The target was an HMA domain-containing protein from Actinomycetota, or possibly one domain of it: MATSTYTVTGMTCGHCVASVRQEIGKIDGVTSVDVDLASGRVQVESAAPLAAADVAAAVDEAGYQVAS

The starting binder was an antibody Fv: VH: QVQLVESGGGVVRPGRSLRLSCAASGFTSSNGSDNWVRQAPGKGLEWVAYILGGGDRIYYRDSVKGRFTISRDDSKNTLYLQMNSLRTEDTAVYYCAREYPGEDPPPSEQLVEVVWGLGTTVTVSS VL: DIVMTQSPLSLSVTPGEPASISCRSSQSVLRKKRYNMLDWYLQKPGHSPQLLIYLASNRASGVPDRFSGSGSGTEYTLKISRVEAEDVGVYYCMQLFQFPYTFGQGTKLEIK

Here is the predicted structure of the unmutated complex.
């Protein structure tokens, strides 16, 4: 099991969180996605480490951006 | 079990001030955005102001900018709306509403919750 | 500001019959070709509003499956497949695509 943390910018509401959780959850091996709306912090648990590019692409599909 | 309760409404003359409070209870986190929404007598809903969680992101409808200030005290779990220079057009029931990700979702997909207070009445008249 | 226009503004329905309410936005509220930033609320007489549908088509917790939402871009519809007495109230659409957030005018649903 692996845990990774990202900062996502542009989220303003629970709808935004729902979209981000949905897109990251589509990545093979993701078991949970925890989003803190106020800070933009996203914590992902997965069976194996995720490629940062895959997470960034999922966040972009939801309409938001990963901060470096 | 989650609850929002507004207070601080009343009857005031134009030009006066009121401070509304919205006490939050039963929430397992403050992970949400808070809004004030008002409803004039016999009218529809009108969004007033927004504040994001513990951040500095705040927005107002144009007609209240410069007169109203939204704020939040996380240590008291309380949202505020300071209303200065009140006008008769501000007469309404004021609701607070919190939008947040649902907690402990069942196997069915429950991703968004919105909770509204019961409202507090502000009457501005001469 | 995005103007939300509801139709009809009032409707009277026989119990057990369907009802349909439309909401049109003055500009698209679709984010990234995928996420319609539109909610539906019901305000029952004497009560605060309650969320029915979020992101145009998702039922909120505890909302019966006789409620459904559809649409994209600028045109959205709320349907009630079989109206019940408890459905009486005023229905609002709301966009949360951009600030200021805006509501439609409301649609009052009554029982015939």
């Amino acid at each position: 099991m692996a845990t990774s943390t990202y900062t996502v910018t542009g989220m303003t509401c629970g709808h935004c969180v729902a979209s981000v959780r949905q897109e990251i959850g589509k990545i093979d091996g993701v078991t949970s996605v925890d989003v803190d709306l106020a800070s933009g912090r996203v914590q992902v648990e997965s069976a194996a480490p995720l490629a940062a590019a895959d997470v960034a692409a999922a966040v972009d599909e939801a309409g938001y951006q990963v901060a470096s | 079990q989650v609850q929002l309760v507004e207070s601080g409404g009343g009857v005031v003359r134009p030009g006066r001030s009121l401070r509304l409070s919205c006490a939050a209870s039963g929430f397992t986190s403050s992970n949400g955005s808070d809004n004030w929404v008002r409803q004039a007598p016999g009218k529809g809903l009108e969004w007033v102001a927004y504040i994001l969680g513990g951040g500095d992101r705040i927005y107002y409808r144009d007609s209240v900018k410069g007169r109203f200030t939204i704020s939040r005290d996380d240590s008291k779990n309380t949202l505020y709306l300071q209303m200065n220079s009140l006008r008769t057009e501000d007469t309404a029931v004021y609701y607070c509403a919190r939008e947040y990700p649902g907690e402990d979702p069942p196997p069915s997909e429950q991703l968004v919750e919105v909770v509204w207070g019961l409202g507090t009445t502000v009457t501005v008249s001469s | 500001d995005i103007v939300m226009t509801q139709s009809p503004l009032s409707l009277s329905v026989t119990p057990g019959e369907p009802a349909s309410i439309s909401c049109r936005s003055s500009q698209s509220v679709l984010r990234k070709k995928r996420y319609n930033m539109l909610d539906w609320y019901l305000q029952k007489p004497g009560h605060s509003p309650q969320l029915l549908i979020y992101l145009a088509s998702n039922r909120a917790s505890g909302v019966p499956d006789r409620f459904s939402g559809s649409g994209s871009g600028t045109e959205y519809t709320l349907k009630i497949s079989r109206v019940e007495a408890e459905d009486v109230g005023v229905y609002y659409c709301m966009q949360l695509f951009q600030f200021p957030y805006t509501f439609g005018q409301g649609t009052k649903l009554e029982i015939k």

The site centered on the target helix running from G14 to K26, flanked by the M11 to C13 loop, the strand around D34 to D36, and the stretch from D60 to Y64. Target residues carry no prefix here, while H: and L: mark the binder's heavy and light chains, each numbered sequentially. Every structure and outcome was a computational prediction, and none came from an assay.

The first step was L:Y35L in CDR-L1. The tyrosine had rested against S19, E23 and A62 and hydrogen-bonded to E23. In predicted binding, the comparison with the starting design was a tie. Leucine gave up those contacts and leaned on Y64, which suggested that the hydrogen bond was dispensable. The tyrosine stayed.

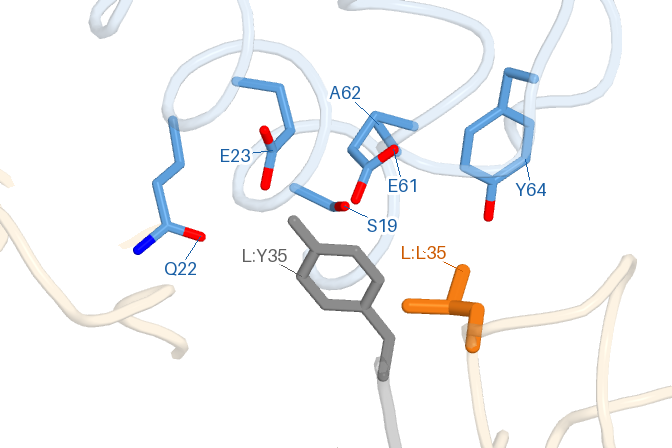
L:Y35L, with the old side chain in gray, the new one in orange, and target residues including S19, E23, A62 and Y64 in blue. Each close-up shows one of several predicted models, with close polar atoms joined by dashes; some don't hold up in repeat predictions, and the text doesn't count them.

Next came L:L96S in CDR-L3, where the leucine had lain against H15. The mutation was predicted to be unfavorable for binding and was set aside. The variant could not be placed reliably on the target, so lost packing against the histidine was only a plausible explanation.

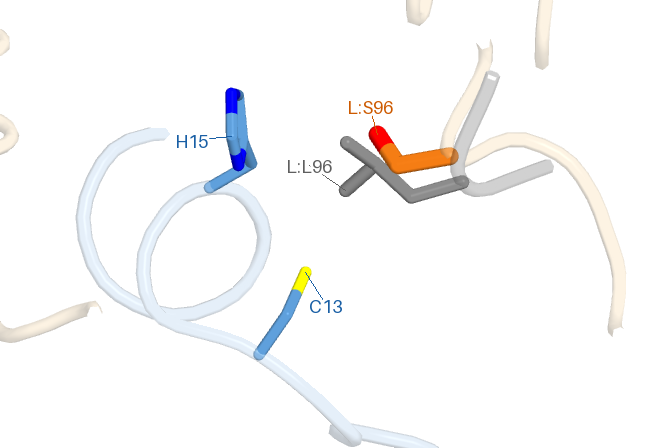
L:L96S with target C13 and H15.

The third step combined H:Y100F + L:Y35Q. H:Y100, in CDR-H3, had only grazed G14, while L:Y35 had met S19, E23 and A62. Adding the pair was expected to make binding no different, and neither was kept. Phenylalanine still grazed G14, and glutamine hydrogen-bonded to S19 and touched A62. Again, L:35 seemed able to do without an aromatic ring.

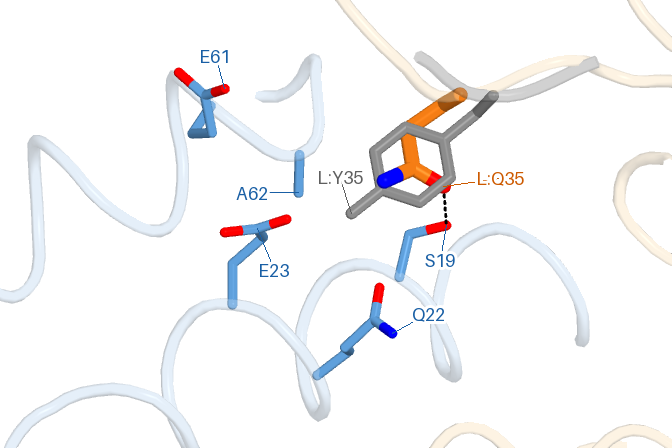
L:Y35Q with target S19, Q22, E23, E61 and A62.

Step four, L:R31L, replaced a CDR-L1 arginine that had leaned on Y64. Compared with the best design so far, it produced equivalent computed binding. Leucine lay against both G63 and Y64, so packing apparently sufficed there without a positive charge. The arginine remained.

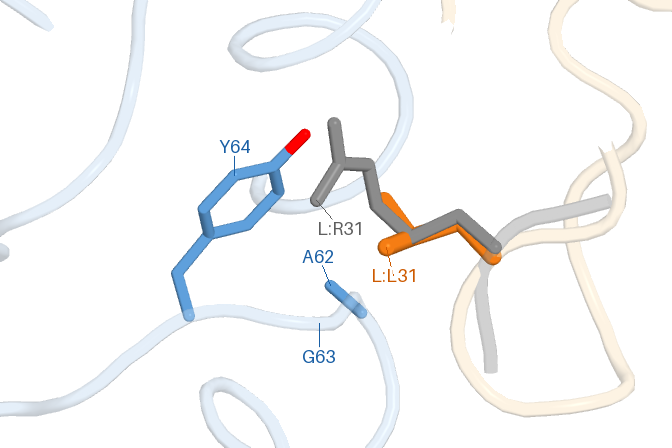
L:R31L with target A62, G63 and Y64.

Step five was H:P101A in CDR-H3, where the proline had touched V17. By prediction, this variant was the stronger binder, and it became the best design so far. Alanine fitted against G14 as well as V17, and packing appeared elsewhere between H:N31 and V17, L:R31 and G63, and L:K32 and D60. Removing the rigid ring may have let the loop settle against the helix, where glycine left room for a close approach.

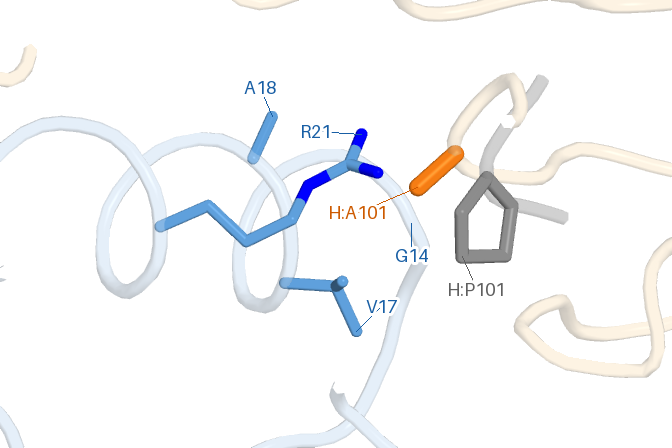
H:P101A with target G14, V17, A18 and R21.

Further along that loop came H:Q110Y. The glutamine had lain against Q22 and hydrogen-bonded to it. The predicted advantage went to the best design so far, which kept its glutamine. Tyrosine found no lasting contact, and CDR-L1 changed partners, with L:R31 bonding to S19 and the A62 backbone while L:K32 left E61. A flexible amide probably suited Q22 better than a bulky ring did.

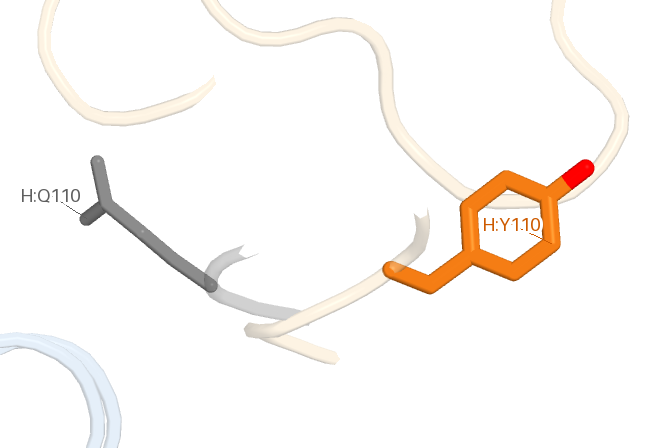
H:Q110Y, with the old binder overlaid on the new pose and no target residue near enough to draw.

Step seven paired H:S30R + H:P105V. The serine, in CDR-H1, had just brushed D36, and the proline, in CDR-H3, had rested on R21. Together the mutations were favorable for modelled binding, and both were carried forward. Arginine formed salt bridges with D34 and D36, despite the like charge of R41 nearby, and the valine's backbone hydrogen-bonded to R21. H:P107 and H:S108 also gained packing on T31 and G25, respectively. Charge pairing with the acidic strand and a freer loop were both plausible causes, but neither mutation was tried alone.

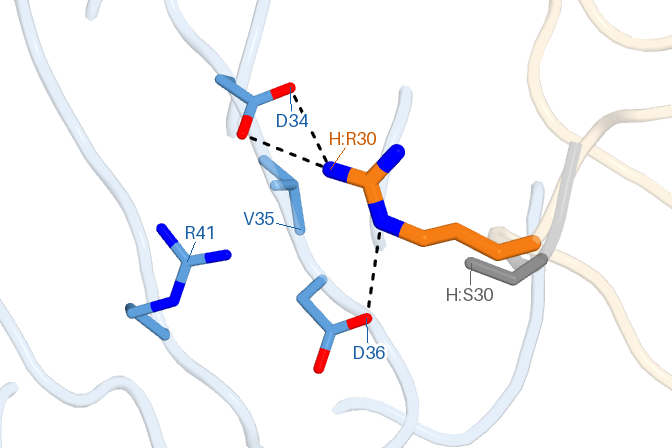
H:S30R with target D34, V35, D36 and R41.

Then came H:D56S + L:R31N. The CDR-H2 aspartate had hardly reached A38, while the arginine had touched G63 and Y64 and hydrogen-bonded to the latter. Adding these was expected to leave binding about the same, and they were not adopted. Serine made no persistent contact, and asparagine preserved the bond to Y64. As with leucine earlier, modest contact from L:31 seemed enough.

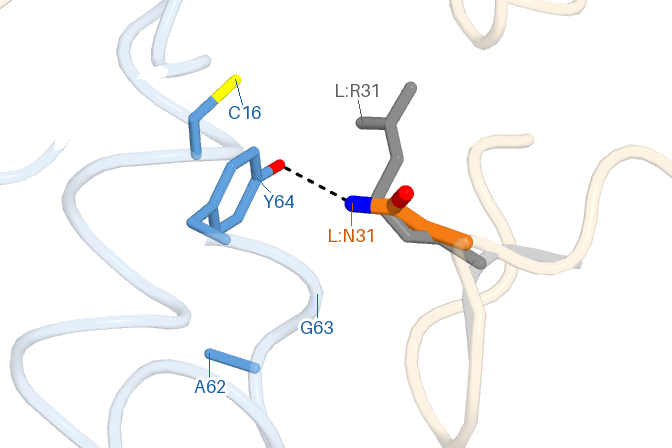
L:R31N with target C16, A62, G63 and Y64.

Step nine was L:Y35F + L:D39S, both in CDR-L1. The tyrosine had packed against S19, E23 and A62 and bonded to Q22 and E23, while the aspartate had pressed against H15 and hydrogen-bonded to it. The pair produced far looser predicted binding than the best design so far and was dropped. Phenylalanine kept the packing without the hydrogen bonds, serine kept a bond to H15 without the packing, and H:R30 lost its bridge to D36. The earlier tolerance at L:35 cast suspicion on the missing carboxylate, though this step could not separate the mutations.

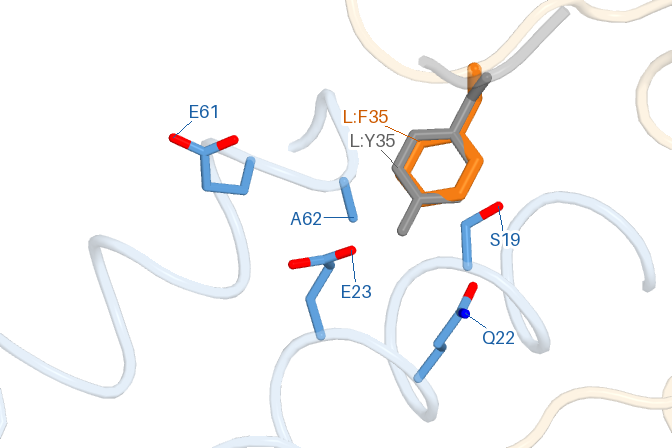
L:Y35F with target S19, Q22, E23, E61 and A62.

Step ten, H:E99S, shortened a CDR-H3 glutamate that had lain across C13, G14 and H15, hydrogen-bonding to the G14 and H15 backbone and to the histidine's side chain. The variant was predicted to be about as good a binder, so the glutamate stayed. Serine only skimmed those residues, and H:R30 parted from D36, but new hydrogen bonds joined H:R30 to the L37 backbone and H:S33 to the T12 backbone. These may have compensated, although the contacts did not fully explain the tie.

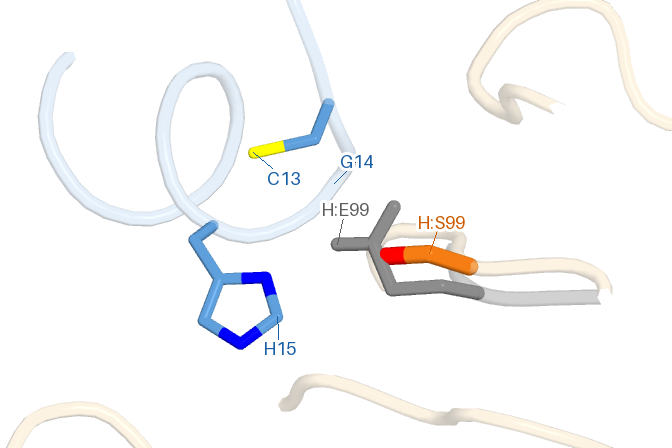
H:E99S with target C13, G14 and H15.

Step eleven was L:D39Q alone, changing the aspartate that had touched and bonded to H15. In computed binding, the advantage went to the best design so far by a wide margin, and the mutation was discarded. Glutamine scarcely met H15, and H:E99 lost its packing on C13 and its bond to G14. Taken with the serine variant, this suggested that the histidine favored a short, negatively charged partner here.

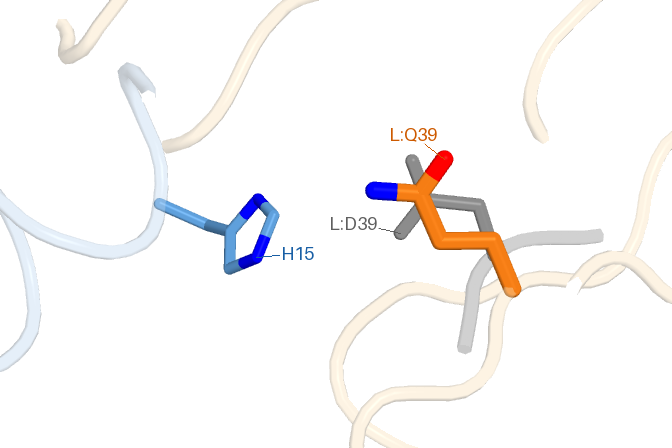
L:D39Q with target H15.

Step twelve, L:L96F, returned to the leucine lying against H15. Its predicted effect on binding was unfavorable, and leucine was retained. Phenylalanine touched C13 as well as H15, so lost contact was not the explanation. Since serine had also fared worse, the space perhaps suited a side chain of intermediate size.

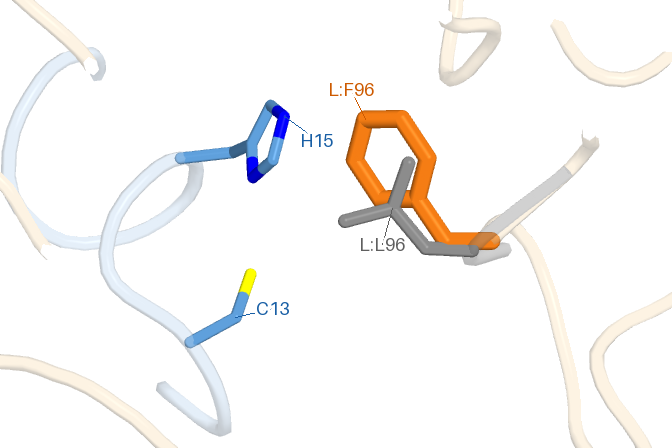
L:L96F with target C13 and H15.

Next was L:K32G in CDR-L1. The lysine had rested on D60 and G63 and formed a salt bridge with D60. Adding this mutation was expected to make binding far tighter, and the variant became the best design so far. Glycine itself only brushed D60 through G63, but its neighbor L:K33 gained a backbone-to-backbone hydrogen bond with E61, and the H:S108 backbone bonded to Q22. Glycine's small size and flexibility may have allowed a main-chain fit worth more than the salt bridge.

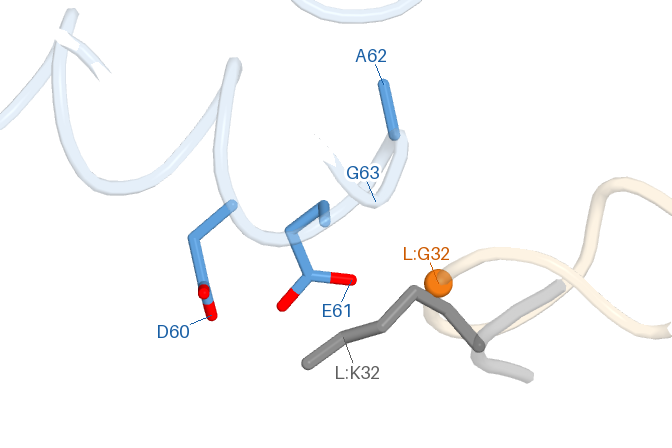
L:K32G with target D60, E61, A62 and G63.

Step fourteen, H:R57N, replaced a CDR-H2 arginine that had hydrogen-bonded to the M11 backbone. Compared with the best design so far, it produced equivalent modelled binding and was not kept. Asparagine had no stable partner on the target, so the original bond probably contributed little.

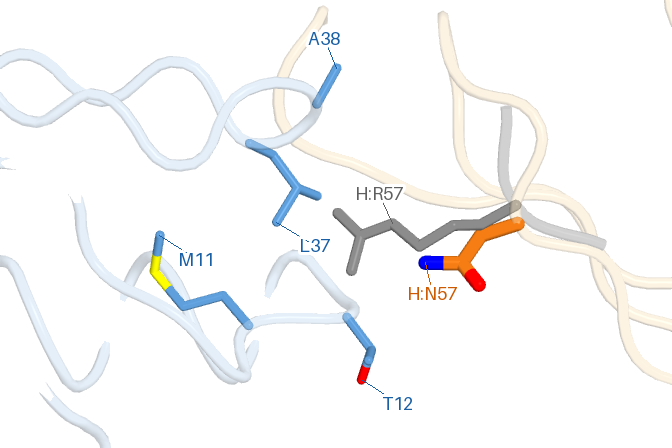
H:R57N with target M11, T12, L37 and A38.

Step fifteen joined H:R57L + L:L96N, changing the arginine bonded to M11 and the leucine against H15. The prediction was an equally good binder, and the design stayed as it was. The new leucine grazed T12, while asparagine both packed against H15 and hydrogen-bonded to it. Asparagine's similarity in size to leucine fitted the idea that size mattered at L:96, although it was not tried alone.

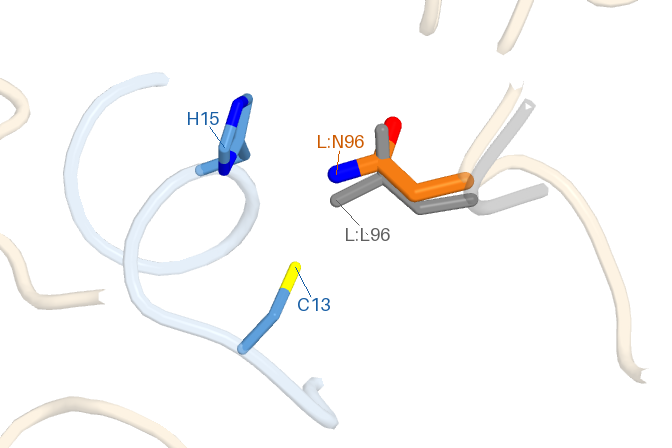
L:L96N with target C13 and H15.

The best design overall carried H:S30R + H:P101A + H:P105V + L:K32G. It was predicted to bind far better than the start, and its interface was modelled with confidence. Its sequence was: VH: QVQLVESGGGVVRPGRSLRLSCAASGFTSRNGSDNWVRQAPGKGLEWVAYILGGGDRIYYRDSVKGRFTISRDDSKNTLYLQMNSLRTEDTAVYYCAREYAGEDVPPSEQLVEVVWGLGTTVTVSS VL: DIVMTQSPLSLSVTPGEPASISCRSSQSVLRGKRYNMLDWYLQKPGHSPQLLIYLASNRASGVPDRFSGSGSGTEYTLKISRVEAEDVGVYYCMQLFQFPYTFGQGTKLEIK

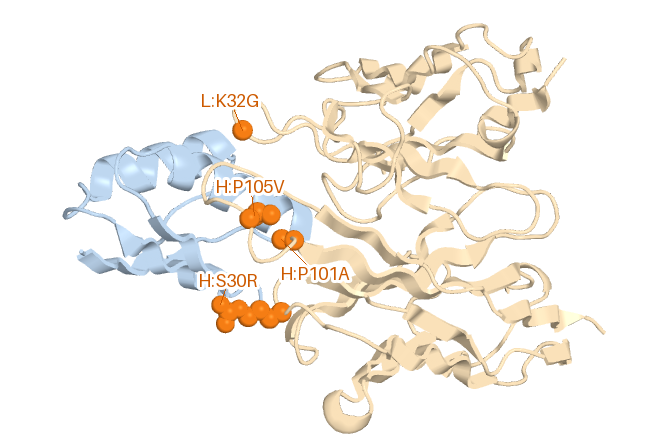
The whole final complex, with the target in pale blue, the binder in pale orange, and side chains that differ from the start as orange spheres.

So what did this target want from a binder? The predictions favored a close-fitting pocket around H15, with a short acidic side chain at L:39, a medium-sized one at L:96, and hydrophobic packing from L:L55 and H:V112. Along the same helix, they preferred a small alanine at H:101 against G14 and V17, and glutamine's amide at H:110 facing Q22. They also favored arginine at H:30 by the acidic strand together with valine at H:105, and strongly favored glycine at L:32, where the neighboring backbone met E61.

There was more latitude at L:31, L:35, H:56, H:57, H:99 and H:100, even where the original contacts looked substantial. The changes to avoid, by these predictions, were trading L:D39 for a neutral residue, putting a very small or an aromatic side chain at L:96, and placing a bulky ring at H:110.